Nanobody design against a bacterial lipoyl-binding domain-containing protein

The starting design is a 114-residue nanobody that sits against the strands and loops of a bacterial lipoyl-binding domain-containing protein, mostly through CDR2. All structures and outcomes here are computed predictions, untested by experiment.

Target sequence: MRSTLKMPKVGDAVDEVVISEIQASIGAKITEGQTLFTVETDKTQVEVPAPFAGTVIEILIAVGDDVRTGAPTLVLEV

Starting design: QVQLVETGGGLVQPGGSLRLSCTASGFTFSTRVMTWYRQAPGKQRELVAVIASLYDFTNYTDSVRGRFTISRDNTKNMVYLQMNSLKPEDTAVYYCNVQDGDSWGQGTQVTVSS

Co-folded model of the target and the binder:
């Protein structure tokens, strides 16, 4: 089962974030709650955790990208 | 200890609907990813649906997408599977679990037959 992780809403007034770090690697096994990537808002950095355990199949973002809430970020396999 | 009790299975005609329920205990339900699996005779158990705890996120295996809906009620420690437009190939014993859990309930039989 493959799942595309969409960028979550990281704050009430935040519609877009910048990717500051990508901790996930293609082929890595990850656990629920493990940090996949870190984003910056105008106020702080937010770590985006894995919604479930799985394997990273594809990374659709790069450090420095502006990414809107709901845009695709990673493809995971459960 | 983890306990999972599945209910709501039965015999139904093709095109019919069933709603499965799962009562979970022995762990902190509201923080765990919950899953539905199914196993037909002579086949390996397959993942059917997943519902996350951290996000508003669900996903389904391709054969059930658009027909099945997973949901949860954290106040009752319950997970559900609404099954619509049932087909004979959906015939199986259905199990709920935490993701990657190794404790299983008895499951609930779903039989789709004309």
């Amino acid at each position: 089962m493959r799942s595309t992780l969409k960028m979550p809403k990281v704050g009430d007034a935040v519609d877009e974030v910048v990717i500051s770090e990508i901790q996930a690697s293609i082929g890595a096994k990850i656990t629920e709650g493990q940090t996949l990537f870190t984003v910056e808002t105008d106020k702080t950095q937010v770590e985006v955790p894995a919604p479930f355990a799985g394997t990273v199949i594809e990374i659709l973002i790069a450090v420095g990208d502006d990414v809107r809430t709901g845009a695709p970020t990673l493809v995971l396999e459960v | 200890q983890v306990q999972l009790v599945e209910t709501g299975g039965g015999l139904v005609q093709p095109g019919g609907s069933l709603r499965l329920s799962c009562t979970a205990s022995g762990f902190t339900f509201s923080t765990r990813v919950m899953t539905w699996y199914r196993q037909a005779p002579g086949k390996q158990r397959e993942l059917v649906a997943v519902i996350a705890s951290l996000y508003d996120f669900t996903n389904y295996t391709d054969s059930v997408r658009g027909r099945f809906t997973i949901s949860r009620d954290n106040t009752k420690n319950m997970v559900y599977l609404q099954m619509n437009s049932l087909k004979p190939e959906d015939t199986a014993v259905y199990y709920c679990n935490v993701q990657d859990g190794d404790s299983w309930g008895q499951g609930t039989q779903v039989t789709v037959s004309s």

Numbering is sequential along each chain and follows no antibody scheme. In CDR2, A52, L54 and Y55 cover target prolines P49 and P51, with Y55 also reaching target L5 and P8 and hydrogen bonding to the P49 backbone. Binder V33, F57 and Q99 surround target F52, and framework L47 rests on target M1 and V78. Binder N59 hydrogen bonds to target S3 and the R2 backbone, and Q99 to the backbone of target A53. Each round edits the working design, meaning the best one so far.

Round 1 combines V33R, N59E and Q99Y. Predicted binding after these edits is weaker. The variant cannot be placed reliably, so its contacts are unknown. Replacing N59 and Q99 may sacrifice their hydrogen bonds, and arginine brings charge to a position beside target F52, but no single edit can be blamed.

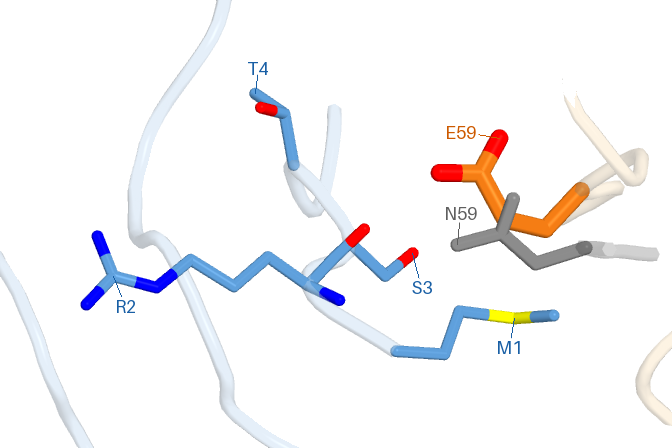
N59E near target M1, R2 and S3, with the old side chain gray, the new one orange and target residues blue. Only one of the repeated predictions is pictured each time, with dashes for its possible hydrogen bonds; some don't hold up in repeat predictions, and the text doesn't count them.

Round 2 examines L54R, and the computed result is roughly parity with the working design, which stays unchanged. Leucine lies against target P49, while the arginine's placement is uncertain. The tie suggests that leucine is not essential here.

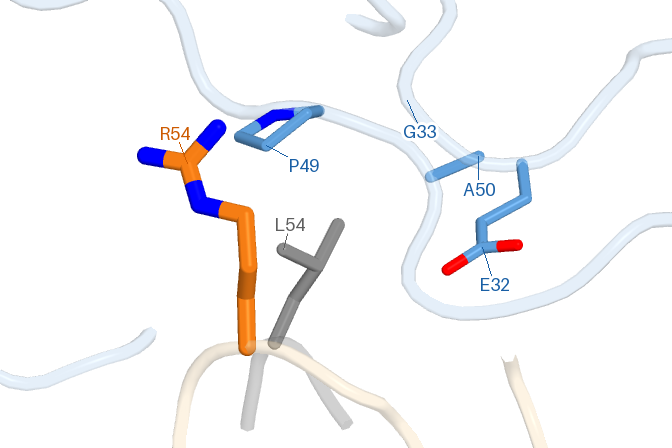
L54R with target E32, G33, P49 and A50.

Round 3 pairs V33I with Y55D. Their predicted effect is to weaken binding. No dependable pose emerges. Isoleucine only modestly enlarges the side chain next to target E32 and F52, whereas a short, charged aspartate seems a poor substitute for tyrosine among the target's nonpolar L5, P8, P49 and P51. Either edit could contribute.

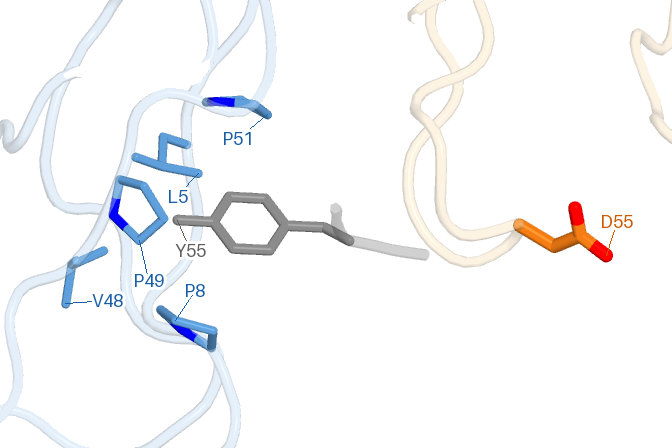
Y55D, laid onto the earlier design's pose, with target L5, P8, P49 and P51.

Round 4 swaps in A52W, S53F and L54I, which are expected to leave the nanobody a weaker binder. Beforehand, binder A52 sits on target P51, S53 grazes target E32, and L54 meets target P49. The new arrangement is unresolved, though two added aromatic side chains could crowd this part of CDR2.

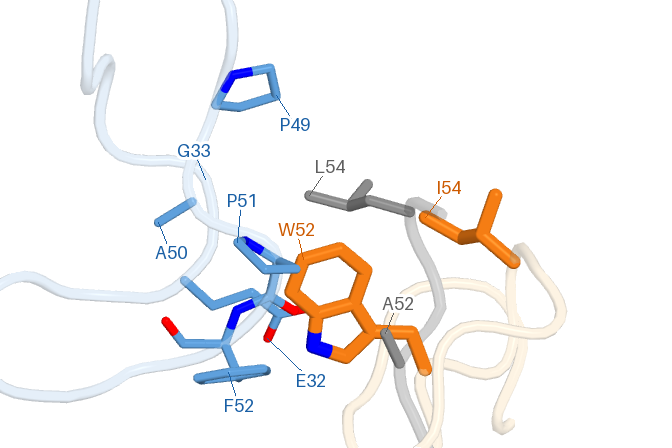
A52W and L54I, laid onto the earlier design's pose, with target P49, P51 and F52.

Round 5 introduces V50I and D100E. This variant is modelled as a stronger binder, and both edits are carried forward. Binder V50 only brushes target M1, but isoleucine, one carbon larger, packs against target F52. Binder position 100 stays in marginal contact with target A53, and Y55 loses its contact with target L5. Better nonpolar coverage of F52 is a plausible source of the gain, although the edits are not tested apart.

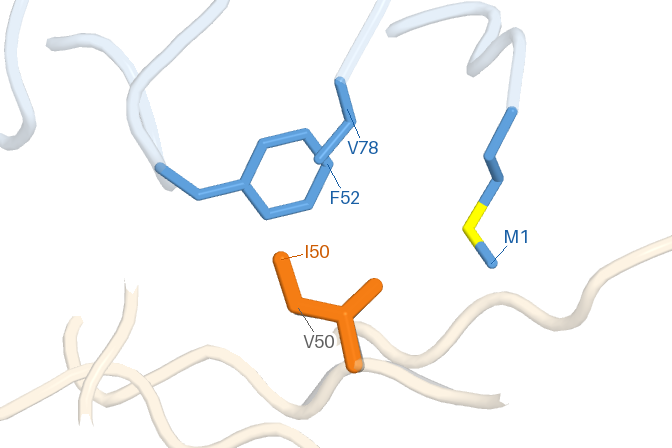
V50I with target M1, F52 and V78.

Round 6 makes the single edit F57L. The prediction places it above the working design, and it is kept. Phenylalanine at this stage touches target L5 and F52, while leucine touches P51 and F52. Binder A52 also gains contact with F52, and target E32 gains a salt bridge from binder R32 and a hydrogen bond from the V33 backbone. In exchange, binder S53 loses a hydrogen bond to E32, and Y55 loses its packing and hydrogen bond at target P49. The smaller side chain may let the binder settle more closely around F52.

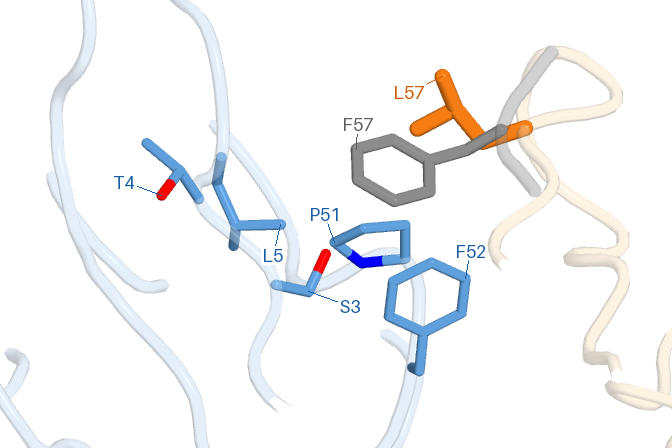
F57L with target L5, P51 and F52.

Round 7 tries I50W. Binding after this edit is predicted to be far weaker. Isoleucine rests against target F52, and the tryptophan variant has no trustworthy pose. Since valine and isoleucine are both accommodated, the likely reading is that this space is too small for a rigid double ring.

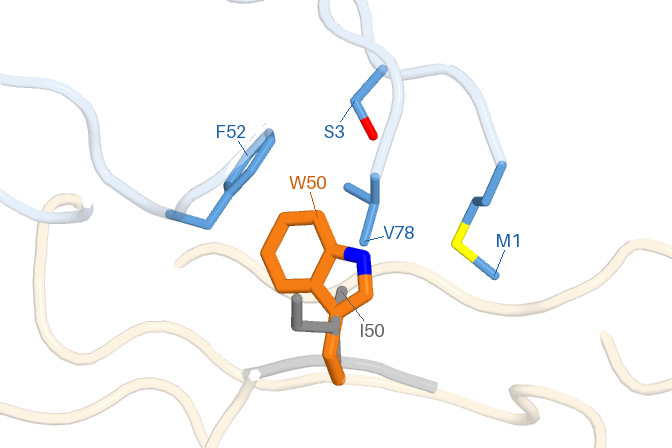
I50W with target M1, S3, F52 and V78.

Round 8 examines R32T, A52L and L54F together, and the computed result is a large loss. Threonine cannot keep the binder's salt bridge to target E32. The other edits add bulk where A52 meets target P51 and F52 and where L54 meets target P49. Lost charge pairing and crowding are both possible, but the model is too uncertain to show either.

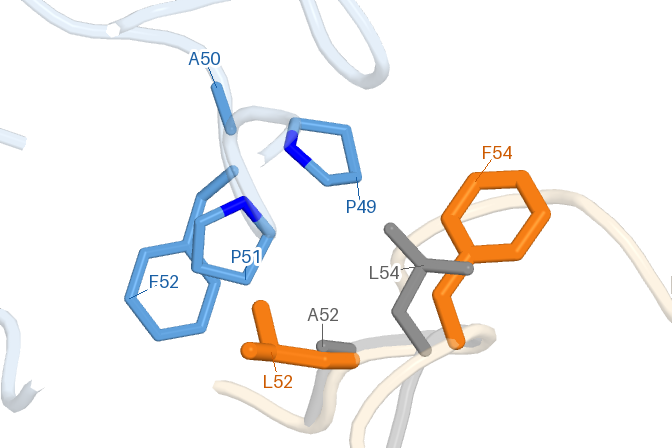
A52L and L54F, laid onto the earlier design's pose, with target P49, P51 and F52.

Round 9 tests L57K. Its modelled effect is to weaken binding. Lysine keeps the contacts with target P51 and F52 and adds a hydrogen bond to the target T4 backbone. Binder Y55 gains packing against target P49 and P51, and N59 a hydrogen bond to target S3. These contacts do not explain the loss, though holding a charge beside a nonpolar patch may be costly.

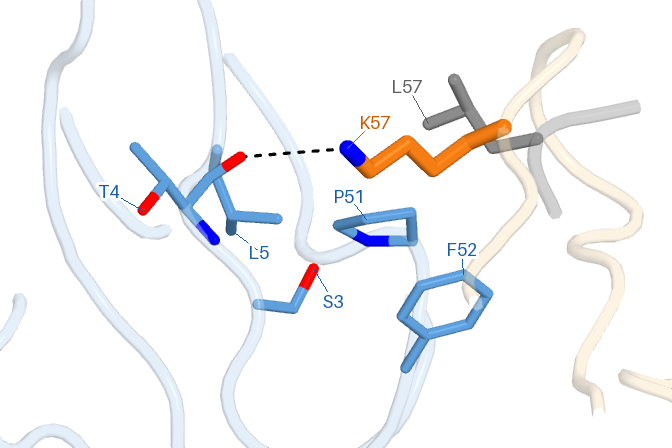
L57K with target T4, P51 and F52.

Round 10 swaps in L54P, L57S and E100R, which are expected to leave a much weaker binder. In the working design, the two leucines cover target P49, P51 and F52, and binder E100 is modelled here in a salt bridge with target K29. The variant's contacts cannot be assigned. Proline restricts the loop, serine offers little nonpolar surface, and arginine reverses the charge near K29, so all three could play a part.

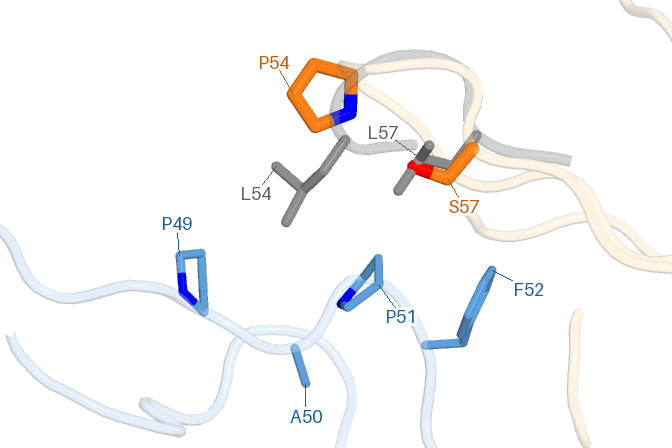
L57S and L54P with target P49, P51 and F52.

Round 11 combines L54E and L57F. The variant is predicted to be a far weaker binder than the working design. Glutamate gives up the contact with target P49 and finds no lasting partner. Phenylalanine only skims target F52, and binder A52 loses its packing there too. The apparent loosening around F52 agrees with the preference for leucine in round 6.

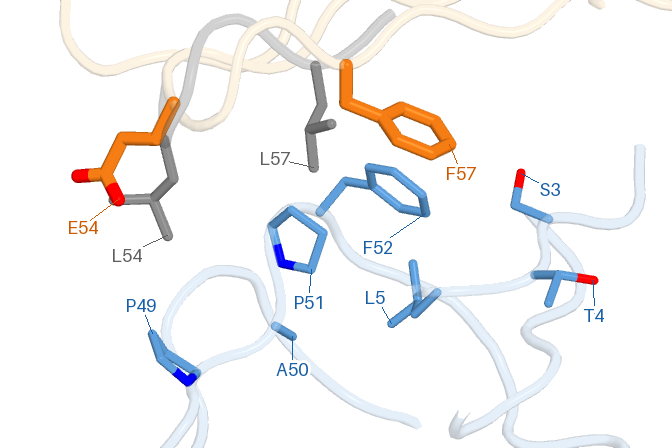
L57F and L54E with target P49, P51 and F52.

Round 12 pairs D56G with L57F. The calculation places this variant below the working design. Binder position 56 makes no consistent target contact as either residue. Phenylalanine keeps target P51 and F52 and adds L5, so the contacts alone do not account for the decline. A poorer fit of the ring, or extra loop flexibility from glycine, might.

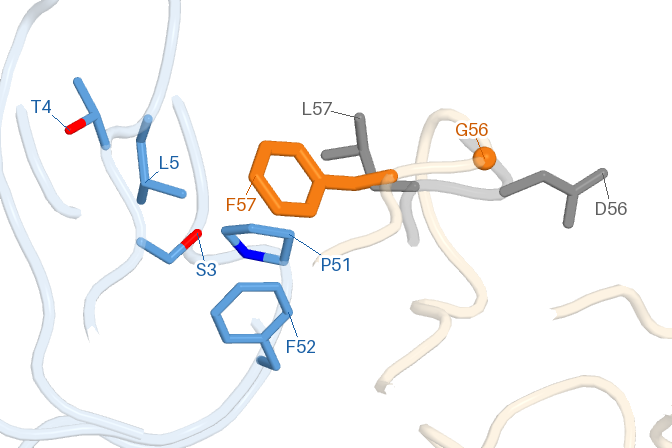
L57F and D56G with target L5, P51 and F52.

Round 13 introduces S53Y, L54R and Y55I. Predicted binding after these edits is stronger, and all three join the working design. Where serine had no stable contact, Y53 lies against target E32 and hydrogen bonds to it. Binder position 54 shifts from target P49 to E32 and G33, with the arginine forming a salt bridge to E32. I55 packs against target P51, where tyrosine had only grazed P49.

Elsewhere, binder L47 gains contact with target V78, binder R32 and V33 lose their polar links to E32, and A52 leaves target P51. The loop appears to match polar groups to the glutamate and a nonpolar group to the proline. L54R alone was about neutral on the starting design, so the credit belongs to the combination.

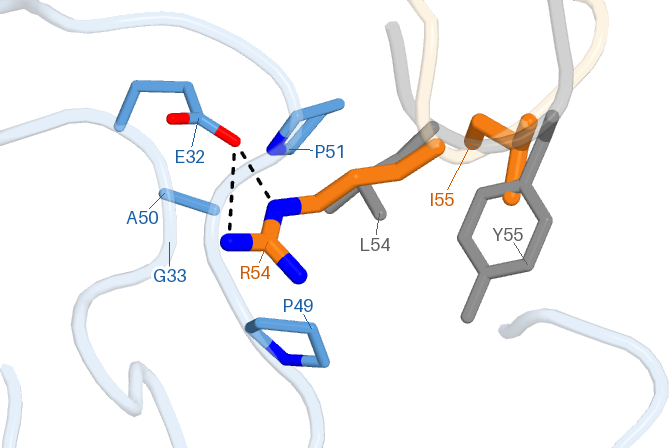
L54R and Y55I with target E32, G33, P49 and P51.

Round 14 examines I55Y with L57Y, and the modelled result is a loss relative to the working design. Binder position 55 moves from target P51 to P8. Y57 keeps P51, reaches target L5 and hydrogen bonds to the K6 backbone, but no longer covers F52. Binder A52 regains P51, while R54 trades target E32 for P49. The new contacts apparently do not repay the lost salt bridge and F52 packing.

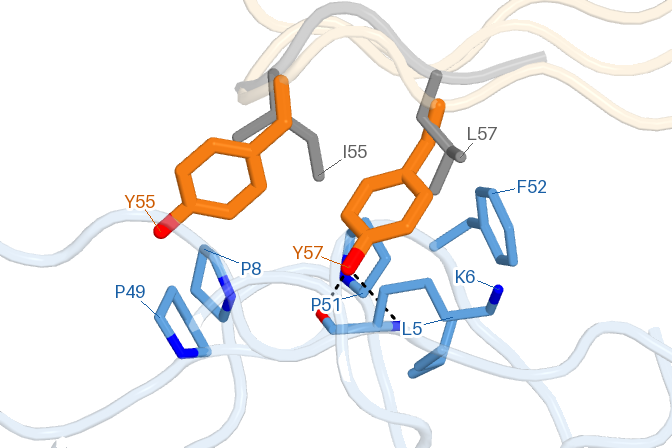
L57Y and I55Y with target L5, K6, P8, P51 and F52.

Round 15 tries I51F, A52S and Y53N. Their predicted effect is to weaken binding sharply. Binder position 51 loses its faint contact with target F52. Serine exchanges alanine's F52 contact for packing and a backbone hydrogen bond at target P51, and asparagine keeps none of tyrosine's hold on target E32. Retreat from both F52 and E32 probably matters, though each edit's share is unknown.

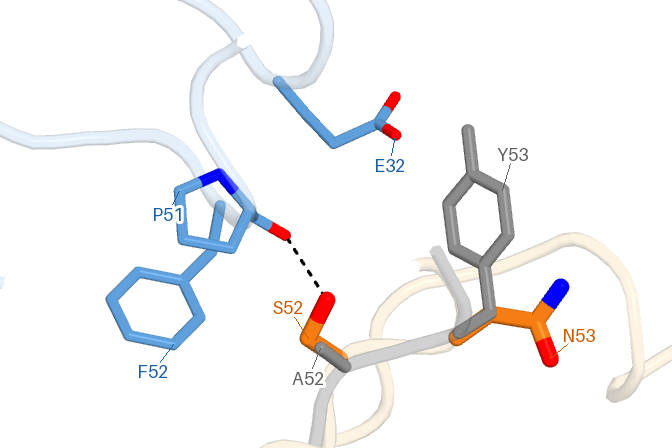
A52S and Y53N with target E32, P51 and F52.

Round 16 swaps in A52V and E100W, which are expected to leave the nanobody a far weaker binder. Alanine sits against target F52, while glutamate here has only a glancing contact with target A53. The variant yields no reliable structure. Branching at binder position 52 may crowd F52, but the bulky tryptophan could equally be responsible.

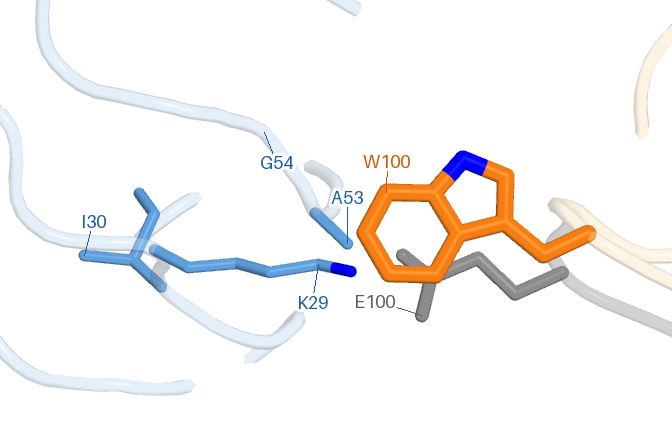
E100W with target K29, I30, A53 and G54.

Round 17 makes the single edit Q99D. This variant is predicted to bind far more weakly than the working design. Glutamine lies against target A53 and hydrogen bonds to its backbone. Aspartate's position is undetermined, but it is shorter, charged and lacks the amide hydrogen bond donor, so it probably cannot preserve that interaction.

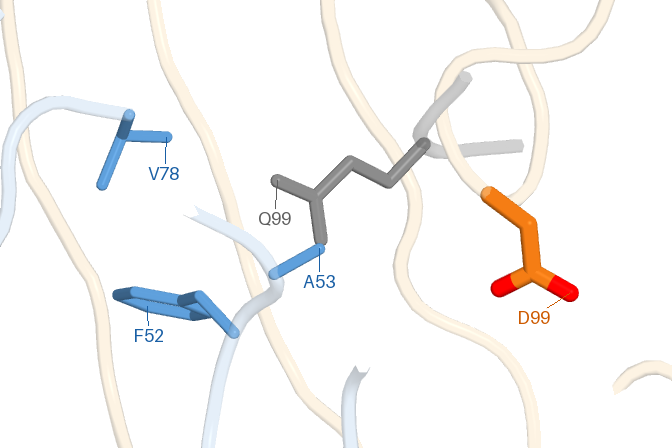
Q99D, laid onto the earlier design's pose, with target F52, A53 and V78.

The best design overall is the one from round 13, carrying V50I, S53Y, L54R, Y55I, F57L and D100E. Its predicted binding is far better than that of the start, and its modelled interface is moderately confident.

Final design: QVQLVETGGGLVQPGGSLRLSCTASGFTFSTRVMTWYRQAPGKQRELVAIIAYRIDLTNYTDSVRGRFTISRDNTKNMVYLQMNSLKPEDTAVYYCNVQEGDSWGQGTQVTVSS

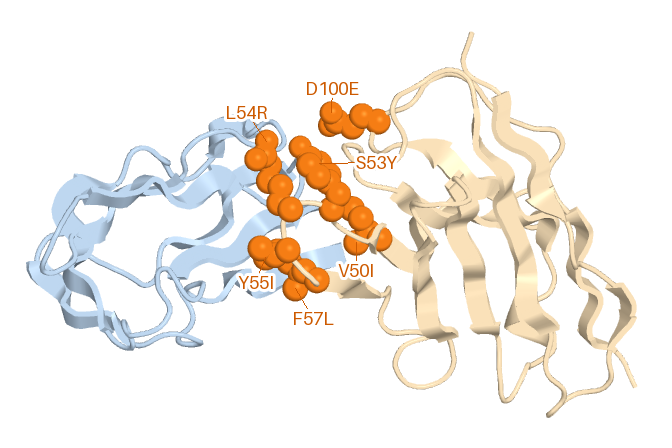
The final complex, with the target pale blue, the binder pale orange and side chains that differ from the start as orange spheres.

Against this target, the predictions favor compact nonpolar side chains around P51 and F52. Binder V33, I50, A52 and L57 surround F52, I55 and L57 cover P51, and L47 extends the nonpolar contact to target M1 and V78. Around that core, they favor polar side chains with specific partners: Y53 and R54 together at target E32, N59 at target R2 and S3, and Q99 at the backbone of target A53.

The clearest things to avoid in the binder, each shown by a single edit, are tryptophan at 50, phenylalanine or lysine in place of leucine at 57, and aspartate at 99. Combined edits argue more tentatively against replacing alanine at 52 or putting acidic residues at 54, 55 or 59. An extra hydrogen bond to the target backbone is not enough to improve a design in these rounds, so the predictions favor preserving the fit around target F52 and the polar contacts that border it.